A lysine flanked by leucine and phenylalanine side chains marked this site on a cysteine hydrolase, placing a positive charge beside an oily helical patch. The binder was a nanobody. Every structure and every shift in binding described here was computed from modelled interfaces, not measured.

Target sequence: MTKILLLIDFINEIVHEDGKLAKRGYLEFIRKNNTFINLKKLIQKARDFKIMIINIKVGFSEDYKEAPLNSPLFGLVKKFNALKLDTWATDFHSELEIMEGDKIIIKHRVSAVYGTQLLPTLRALSVDHVYIAGVATDLAVQTTARELHDMDFRITIVEDCCAAANYEDHKATLFTINKIAEIVKVNDLVFN

Starting nanobody: QVQLQESGGGLVQPGGSLRLSCAASGDISNINFVGWYRQAPGHQRELVAVKANGGLAMYTESVKGRFTISRDNARKMVYLQMNSLKPEDTAVYYCNAERVLTRGGEETRIEYWGQGTQVTVSS

Structure prediction before any mutation:
């Protein structure tokens, strides 16, 4: 039984104080709920149990050819030079302490599954249990969890290592997703 | 075909407020993005604010927290509320609408522009 930890979109543009998207509520949420303190505990637990960590980043090439022009969420990234790959904006936040054995997957949409190497990677590693943390709870985290559930993966969301633009959306998402995923706090998490 | 006409510009003192209006000649419910741009003498036209239909609004850094873009599809209007105005906000302000058409996986962008309205912030 192989387990993996998926960390979604902990990149500077979204979670760093100088990031173009961080002040949409993510920065305040993260500070108020100690998200990075909890995330460091989660990463350490994963290291201690030798759980592989996959870091997911959303971003677009320099010419934004992957950006969907008619998306209410992504249609403006080119106009604001947001989420540009190979720049500080899409570098992982320093608190993640990326290590050599960690895998990095790039996505161009909300889902970490759609259009990425994530599913082939999980299958090649014979993974059957995916632990998820990330930003945003009600967007990338939720979409990825629901897709992977429909692909017959067991899903655990580490709730206090997720962030959203506001706490009400975070709570509502966790309430509904608990129908298809286990919800835990990092202090109660035990990798078996 | 959509024609855009701006109004509400004028002379205002620093710290003052103005509300720009942009009237559309046709239905804007299928317009993907509405926006405001500005051009000061000797400068290139720059994006000020843009809003998706049913989505987010984004602002250039120098106006964030002071300006608010909104749209009213039923009234065929786009607005820019400008508060705490500074002399640096002096420019001609242009209304913009962008429609994105997708057919067979290909996207085409159609833009509509107003003629502009002058905003002058001066004591």
């Amino acid at each position: 039984m192989t387990k993996i930890l998926l960390l979604i979109d902990f990149i500077n543009e979204i979670v760093h104080e100088d990031g173009k998207l961080a002040k949409r509520g993510y920065l305040e949420f993260i500070r108020k709920n100690n998200t990075f303190i909890n995330l460091k505990k989660l990463i350490q637990k994963a290291r201690d149990f030798k759980i592989m960590i996959i870091n997911i980043k959303v971003g677009f090439s320099e010419d934004y050819k992957e950006a969907p022009l008619n998306s209410p969420l992504f249609g403006l990234v080119k106009k604001f030079n947001a989420l540009k790959l190979d720049t500080w904006a899409t570098d992982f936040h320093s608190e993640l302490e990326i290590m050599e054995g960690d895998k990095i997957i790039i996505k161009h949409r909300v889902s970490a599954v759609y259009g990425t190497q994530l599913l082939p990677t999980l299958r090649a590693l014979s993974v059957d249990h995916v632990y998820i943390a990330g930003v945003a709870t009600d967007l990338a985290v939720q979409t990825t969890a629901r897709e992977l559930h429909d692909m017959d993966f067991r899903i655990t969301i580490v709730e206090d290592c997720c962030a959203a633009a506001n706490y009400e959306d975070h709570k509502a998402t966790l309430f509904t997703i608990n129908k298809i995923a286990e919800i835990v706090k990092v202090n109660d998490l035990v990798f078996n | 075909q959509v024609q855009l006409q701006e109004s509400g510009g004028g002379l205002v003192q620093p710290g003052g407020s103005l509300r720009l209006s942009c009237a559309a000649s046709g239905d804007i419910s299928n317009i993907n993005f509405v926006g405001w741009y500005r051009q000061a003498p000797g400068h290139q036209r720059e994006l000020v604010a843009v809003k998706a239909n049913g989505g987010l609004a984004m602002y250039t850094e120098s106006v964030k927290g002071r300006f608010t873009i909104s749209r009213d599809n039923a009234r065929k209007m786009v607005y820019l509320q400008m508060n705490s105005l500074k002399p640096e906000d002096t420019a001609v302000y242009y209304c913009n609408a962008e429609r994105v058409l997708t057919r067979g996986g290909e996207e085409t962008r159609i833009e509509y522009w107003g003629q502009g309205t002058q905003v002058t912030v001066s004591s």

Numbering runs sequentially along each chain. The lysine, target Lys79, began with a salt bridge to binder Glu98 and a hydrogen bond to binder Tyr37, while binder Arg109 lay nearby. The nanobody's Phe33, Leu47, Val50, Ala52, Leu56 and Met58 covered the target's helical stretch from Pro72 to Phe80. Binder Val100 rested on the adjoining target loop at Leu69 and Asn70. Each candidate was made from, and compared with, the best design so far, called the parent.

Ala57 to Ser with Glu107 to Gln gave a predicted gain, and both were kept. In CDR3, Glu107 had only grazed the target loop, whereas glutamine packed against Leu69 and hydrogen-bonded to its backbone and to Asn70. An amide can donate hydrogen bonds that a carboxylate cannot, which probably helped. Ser57 in CDR2 scarcely reached target Arg24, and binder Tyr37 lost its bond to the lysine.

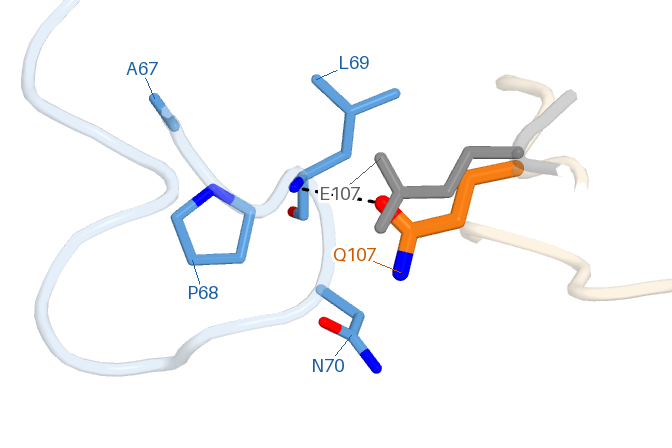
Glu107 to Gln beside target Leu69 and Asn70, with the old side chain gray, the new one orange and target residues blue. The close-ups each come from a single predicted structure, whose polar contacts are dashed; the description keeps to bonds found in a majority of the models.

A candidate combining Phe33 to Gly, Tyr59 to Glu, Thr102 to Val and Arg109 to Leu came out behind in the prediction. Glycine gave up the CDR1 ring's contact with target Gly75 and Leu76, and binder Met58 also left Leu76. Uncovering this hydrophobic surface may have outweighed any relief from removing the arginine near target Lys79.

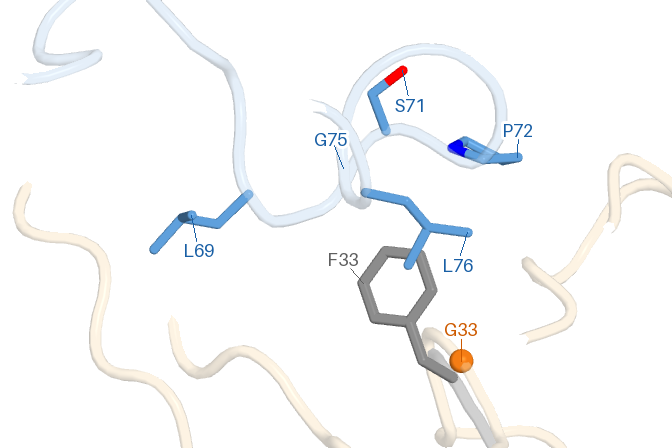
Phe33 to Gly, with target Pro72, Gly75 and Leu76.

Leu56 to Asp and Arg109 to Pro were together predicted to be beneficial, and this candidate became the parent. Position 56 in CDR2 traded packing against target Arg24 and Leu73 for a salt bridge with Arg24. In CDR3, proline removed the positive charge near target Lys79 and laid its nonpolar ring against Leu69.

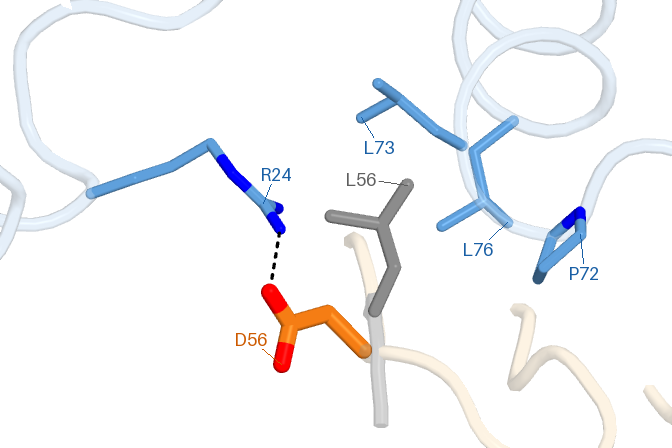
Leu56 to Asp near target Arg24 and Leu73.

A predicted loss followed Asn53 to Pro, Gly55 to Glu, Ser57 to Thr and Val100 to Ala. Valine had covered target Leu69 and Asn70, but alanine only brushed Asn70, and binder Gln107 lost both its hydrogen bonds. New contacts, including binder Pro53 against target Pro72, apparently did not compensate.

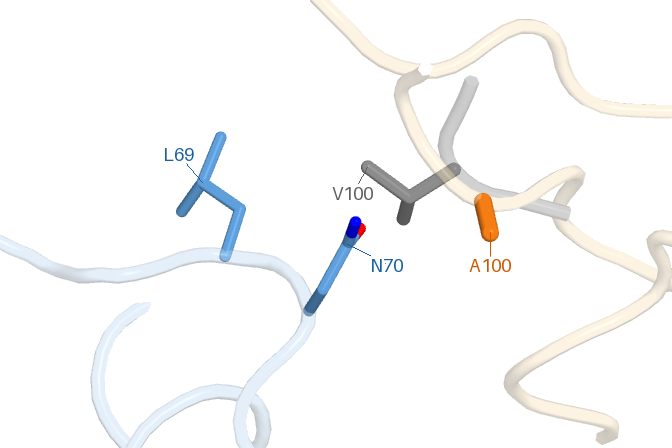
Val100 to Ala beside target Leu69 and Asn70.

Asn53 to Val, Asp56 to Gly, Gln107 to Arg and Pro109 to Val produced a large predicted loss. The salt bridge to target Arg24 vanished, Arg107 retained packing on target Leu69 without glutamine's hydrogen bonds, and Val109 hardly reached that leucine. Loosening two parts of the interface at once was the likely cost.

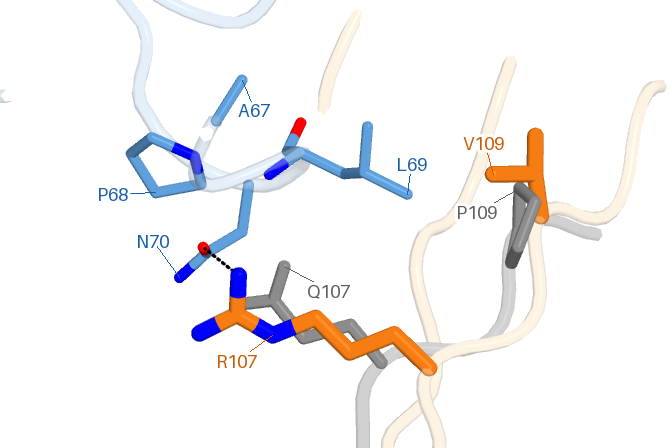
Gln107 to Arg and Pro109 to Val along target Ala67 to Asn70.

The candidate carrying Asn32 to Glu, Ala52 to His, Tyr59 to Glu and Val100 to Ile came out far behind in the prediction. Ala52 in CDR2 had fitted against target Pro72 and Leu76, while histidine met Ser71 and Pro72, perhaps because it was too bulky for the same spot. Target Asn70 gained contact with binder Glu32 but lost the packing from position 100 and the hydrogen bond from Gln107.

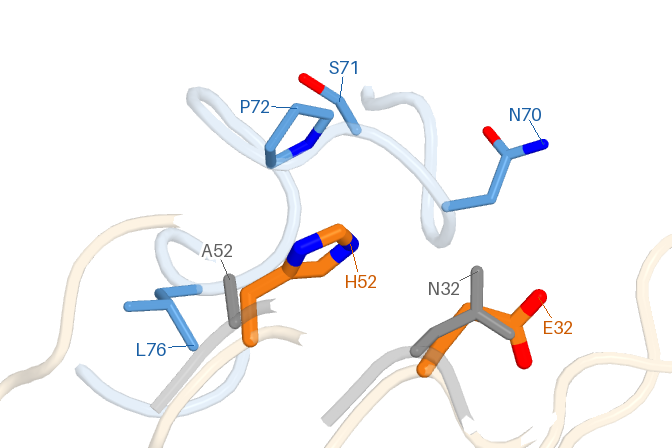
Ala52 to His and Asn32 to Glu, with target Asn70, Ser71, Pro72 and Leu76.

Ala52 to Phe, Asp56 to Thr, Met58 to Asp and Tyr59 to Ser, all in CDR2, were predicted to be strongly deleterious. The nanobody could not be placed reliably, so its new contacts were unknown. Met58 had lain against target Leu21, Leu76 and Phe80, an unlikely home for a carboxylate, and a phenyl ring at 52 may have crowded the helix.

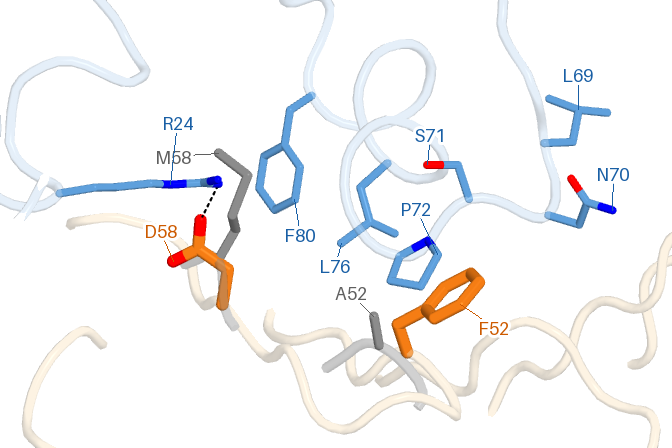
Met58 to Asp and Ala52 to Phe, with target Pro72, Leu76 and Phe80.

Changing Asp56 to Asn, Ser57 to Thr, Tyr59 to Asn and Val100 to Arg brought a large predicted loss. Target Arg24 lost both its salt bridge and its hydrogen bond to the binder backbone at 57, as Asn56 turned to the backbone of target Pro72 and Leu73. Arg100 also put a presumably repulsive charge near target Lys79.

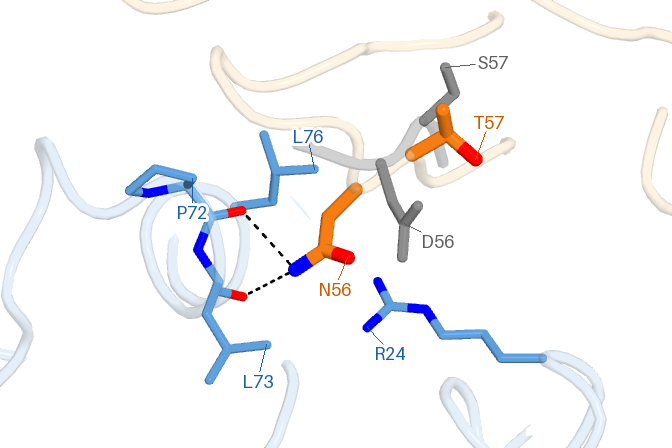
Asp56 to Asn and Ser57 to Thr near target Arg24, Pro72 and Leu73.

With Val50 to Ile and Tyr59 to Val, the nanobody came out behind in the prediction. Isoleucine in CDR2 touched the same target residues as before, Leu76, Lys79 and Phe80, and position 59 stayed at the fringe of Phe80. The contacts did not explain the loss.

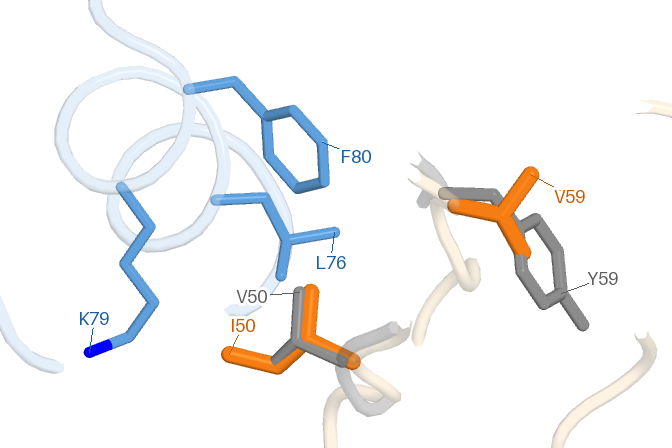
Val50 to Ile and Tyr59 to Val, with target Leu76, Lys79 and Phe80.

Phe33 to Leu, Gly55 to Ser, Asp56 to Ser and Gln107 to Glu were predicted to be deleterious. Leucine kept most of the ring's contacts but fell short of target Pro72, and Ser56 could form no salt bridge with target Arg24. Glu107 still hydrogen-bonded to the target loop, so thinner coverage of the helix may have mattered more.

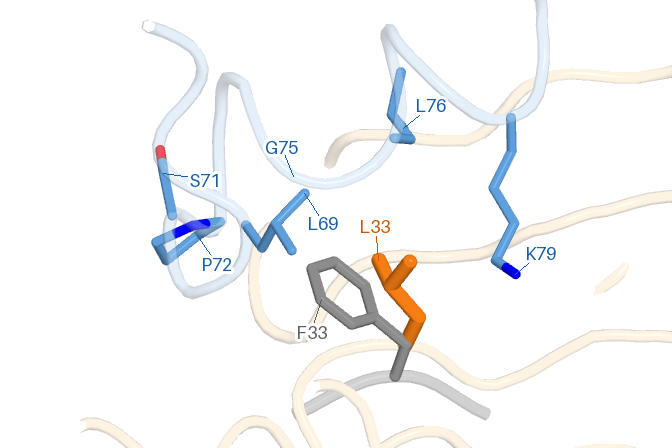
Phe33 to Leu among target Pro72, Gly75, Leu76 and Lys79.

A large predicted loss accompanied Ala52 to Thr, Asn53 to Ser, Asp56 to Glu and Val100 to Pro. Glu56 preserved the salt bridge to target Arg24, and Thr52 added a hydrogen bond to the backbone of target Pro72. The damage more plausibly lay in CDR3, where Pro100 and Gln107 both let go of target Leu69 and the glutamine's bond to Asn70 disappeared.

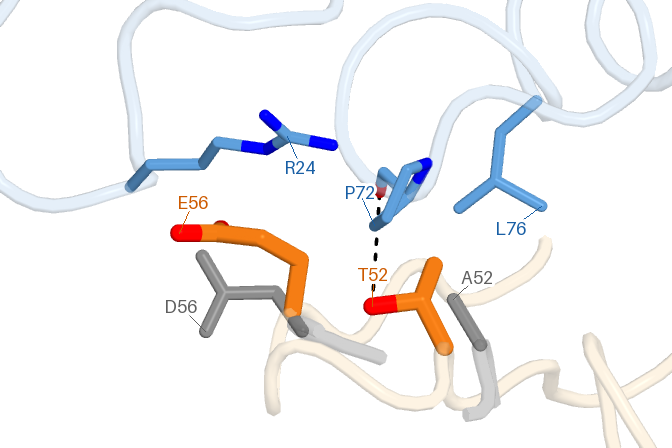
Ala52 to Thr and Asp56 to Glu beside target Arg24, Pro72 and Leu76.

Asn53 to Ser alone was predicted to be neutral, and the parent was retained. Both small polar side chains merely skimmed target Pro72, suggesting that this CDR2 change had contributed little to the preceding loss.

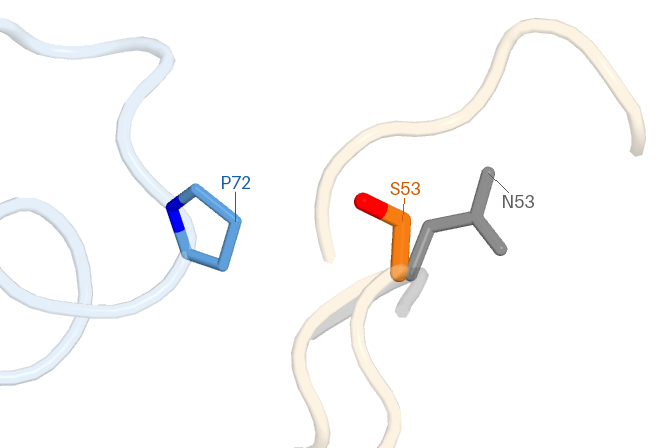
Asn53 to Ser next to target Pro72.

Phe33 to Met, Asp56 to Tyr, Tyr59 to Met and Glu98 to Leu left the candidate far behind in the prediction. Leu98 made no lasting contact where glutamate had paired with target Lys79, although binder Tyr37 and Glu111 engaged the lysine instead. Met33 missed target Pro72, and Tyr56 replaced the salt bridge to target Arg24 with packing, so no single change could be blamed.

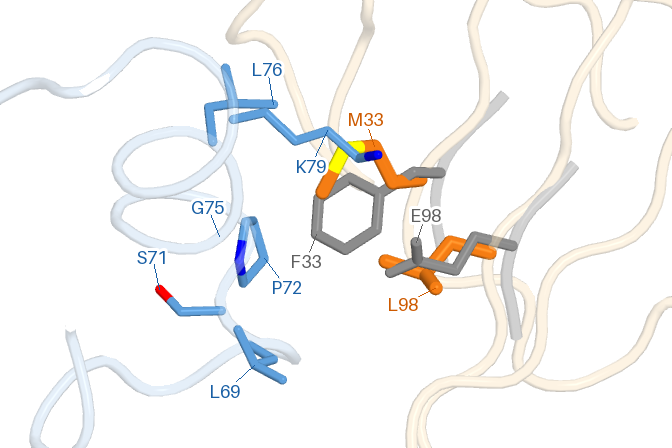
Phe33 to Met and Glu98 to Leu, with target Pro72, Leu76 and Lys79.

Asp56 to Leu, a lone reversion, gave a predicted gain and was carried forward. The salt bridge to target Arg24 gave way to packing on Leu73, possibly a better bargain because a carboxylate must shed water to pair. The nanobody now differed from the first candidate only by Pro109, which tied the earlier joint gain to that change.

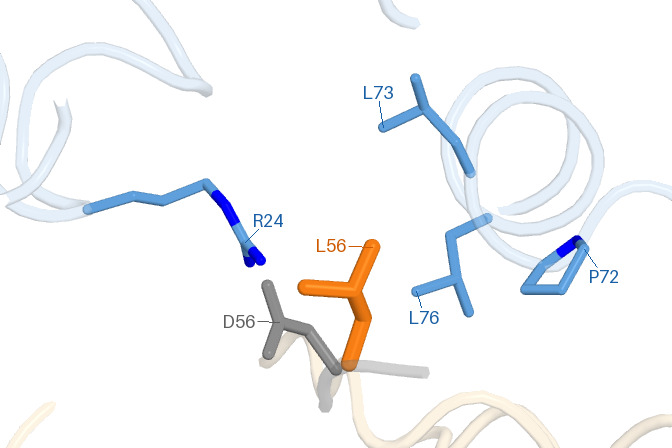
Asp56 to Leu near target Arg24 and Leu73.

Ile31 to Phe, Gly55 to Thr, Leu101 to Val and Glu106 to Gln came out ahead in the prediction, and all four entered the parent. These positions, spread over the three CDRs, had no persistent target contact before or after. Binder Phe33 regained packing on target Pro72, hinting at an effect on loop shape, but the cause remained uncertain.

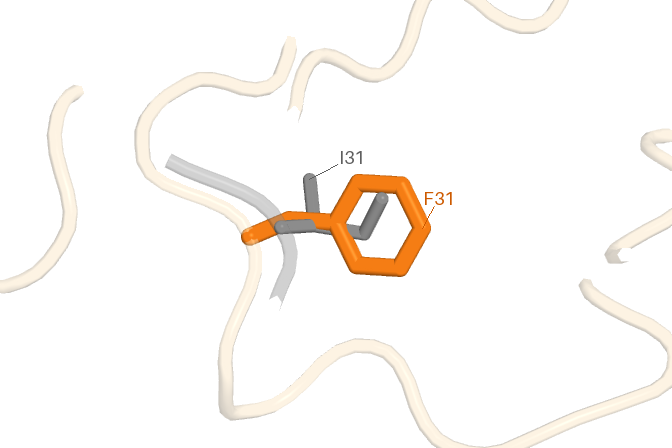
Ile31 to Phe, with no target residue close enough to be drawn.

Glu98 to Gln by itself was predicted to be strongly deleterious. This CDR3 side chain kept its size but lost its charge, reducing the salt bridge with target Lys79 to a hydrogen bond. Binder Phe33 and Val50 also slipped off the lysine, and new bonds from binder Tyr37 and Glu111 did not make up the difference. The acid at 98 seemed to hold Lys79 where its neighbours could pack against it.

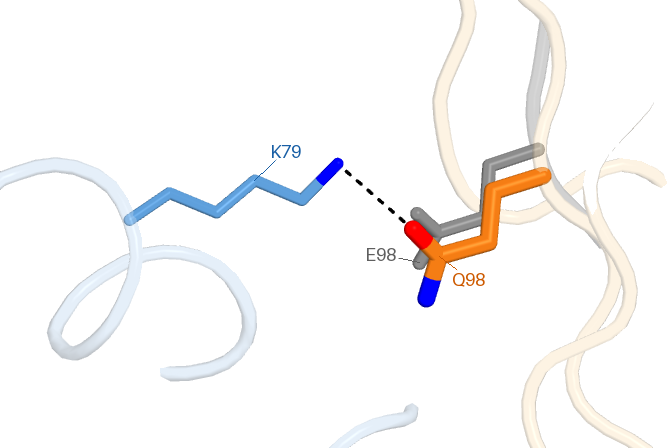
Glu98 to Gln facing target Lys79.

Phe33 to Leu, Val50 to Thr, Leu56 to Phe and Ser57 to Asp resulted in a large predicted loss. Leu33 again missed target Pro72, while Thr50 lost target Lys79 and brought a hydroxyl into probably unsuitable nonpolar surroundings. Phe56 and Asp57 maintained their positions' contacts, but binder Glu61 lost a salt bridge to target Lys23, and binder Gln107 released target Asn70.

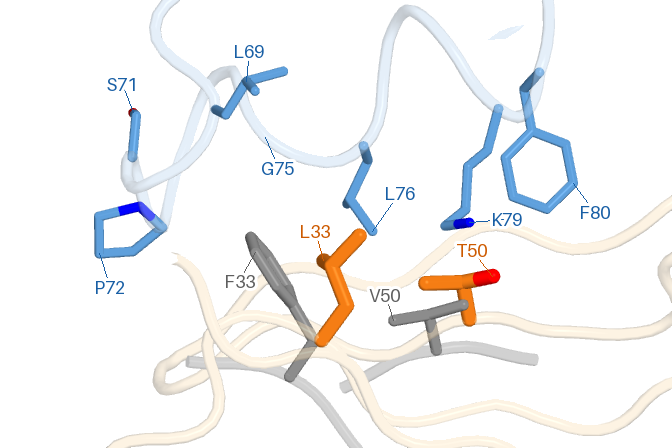
Phe33 to Leu and Val50 to Thr, with target Pro72, Leu76, Lys79 and Phe80.

The pair Asn32 to Leu and Ala52 to Phe came out far behind in the prediction. No dependable model of the complex emerged, as with the other candidate bearing Phe52. Asn32 had only grazed target Asn70, so crowding where alanine met target Pro72 and Leu76 was the likelier explanation.

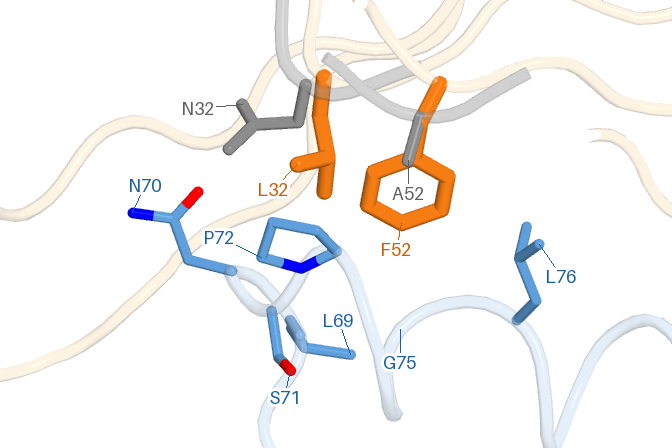
Ala52 to Phe and Asn32 to Leu, with target Asn70, Pro72 and Leu76.

The best design overall carried Ile31 to Phe, Gly55 to Thr, Ala57 to Ser, Leu101 to Val, Glu106 to Gln, Glu107 to Gln and Arg109 to Pro. It showed a large predicted gain over the start, and its interface was modelled with confidence.

Final nanobody: QVQLQESGGGLVQPGGSLRLSCAASGDISNFNFVGWYRQAPGHQRELVAVKANGTLSMYTESVKGRFTISRDNARKMVYLQMNSLKPEDTAVYYCNAERVVTRGGQQTPIEYWGQGTQVTVSS

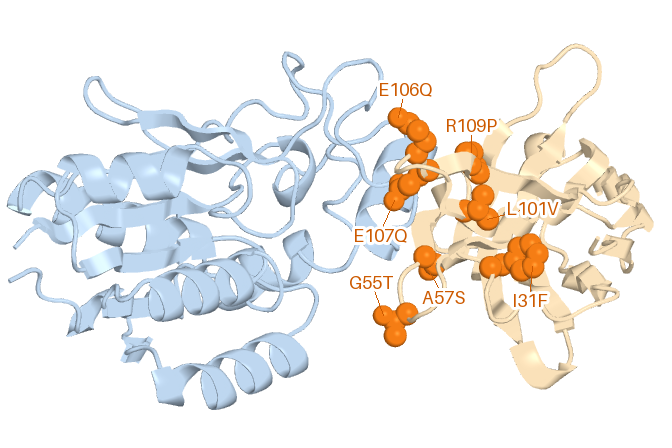
The final complex, with the target pale blue, the binder pale orange and side chains that differ from the start as orange spheres.

The predictions favored an acid at binder position 98 to pair with target Lys79, surrounded by hydrophobic cover for the helix from binder Phe33, Leu47, Val50, a small Ala52, Leu56 and Met58. At target Leu69 and Asn70, they favored compact nonpolar side chains at 100 and 109 and a hydrogen-bonding amide at 107. The binder's Ser57 backbone and Glu61 met target Arg24 and Lys23, respectively. The clearest things to avoid were neutralizing Glu98 and trading Leu56 for aspartate. On the weaker evidence of combined changes, the predictions also disfavored bulk at 52, loss of the ring at 33, polar groups at 50 or 58, and positive charge near the target's Lys79.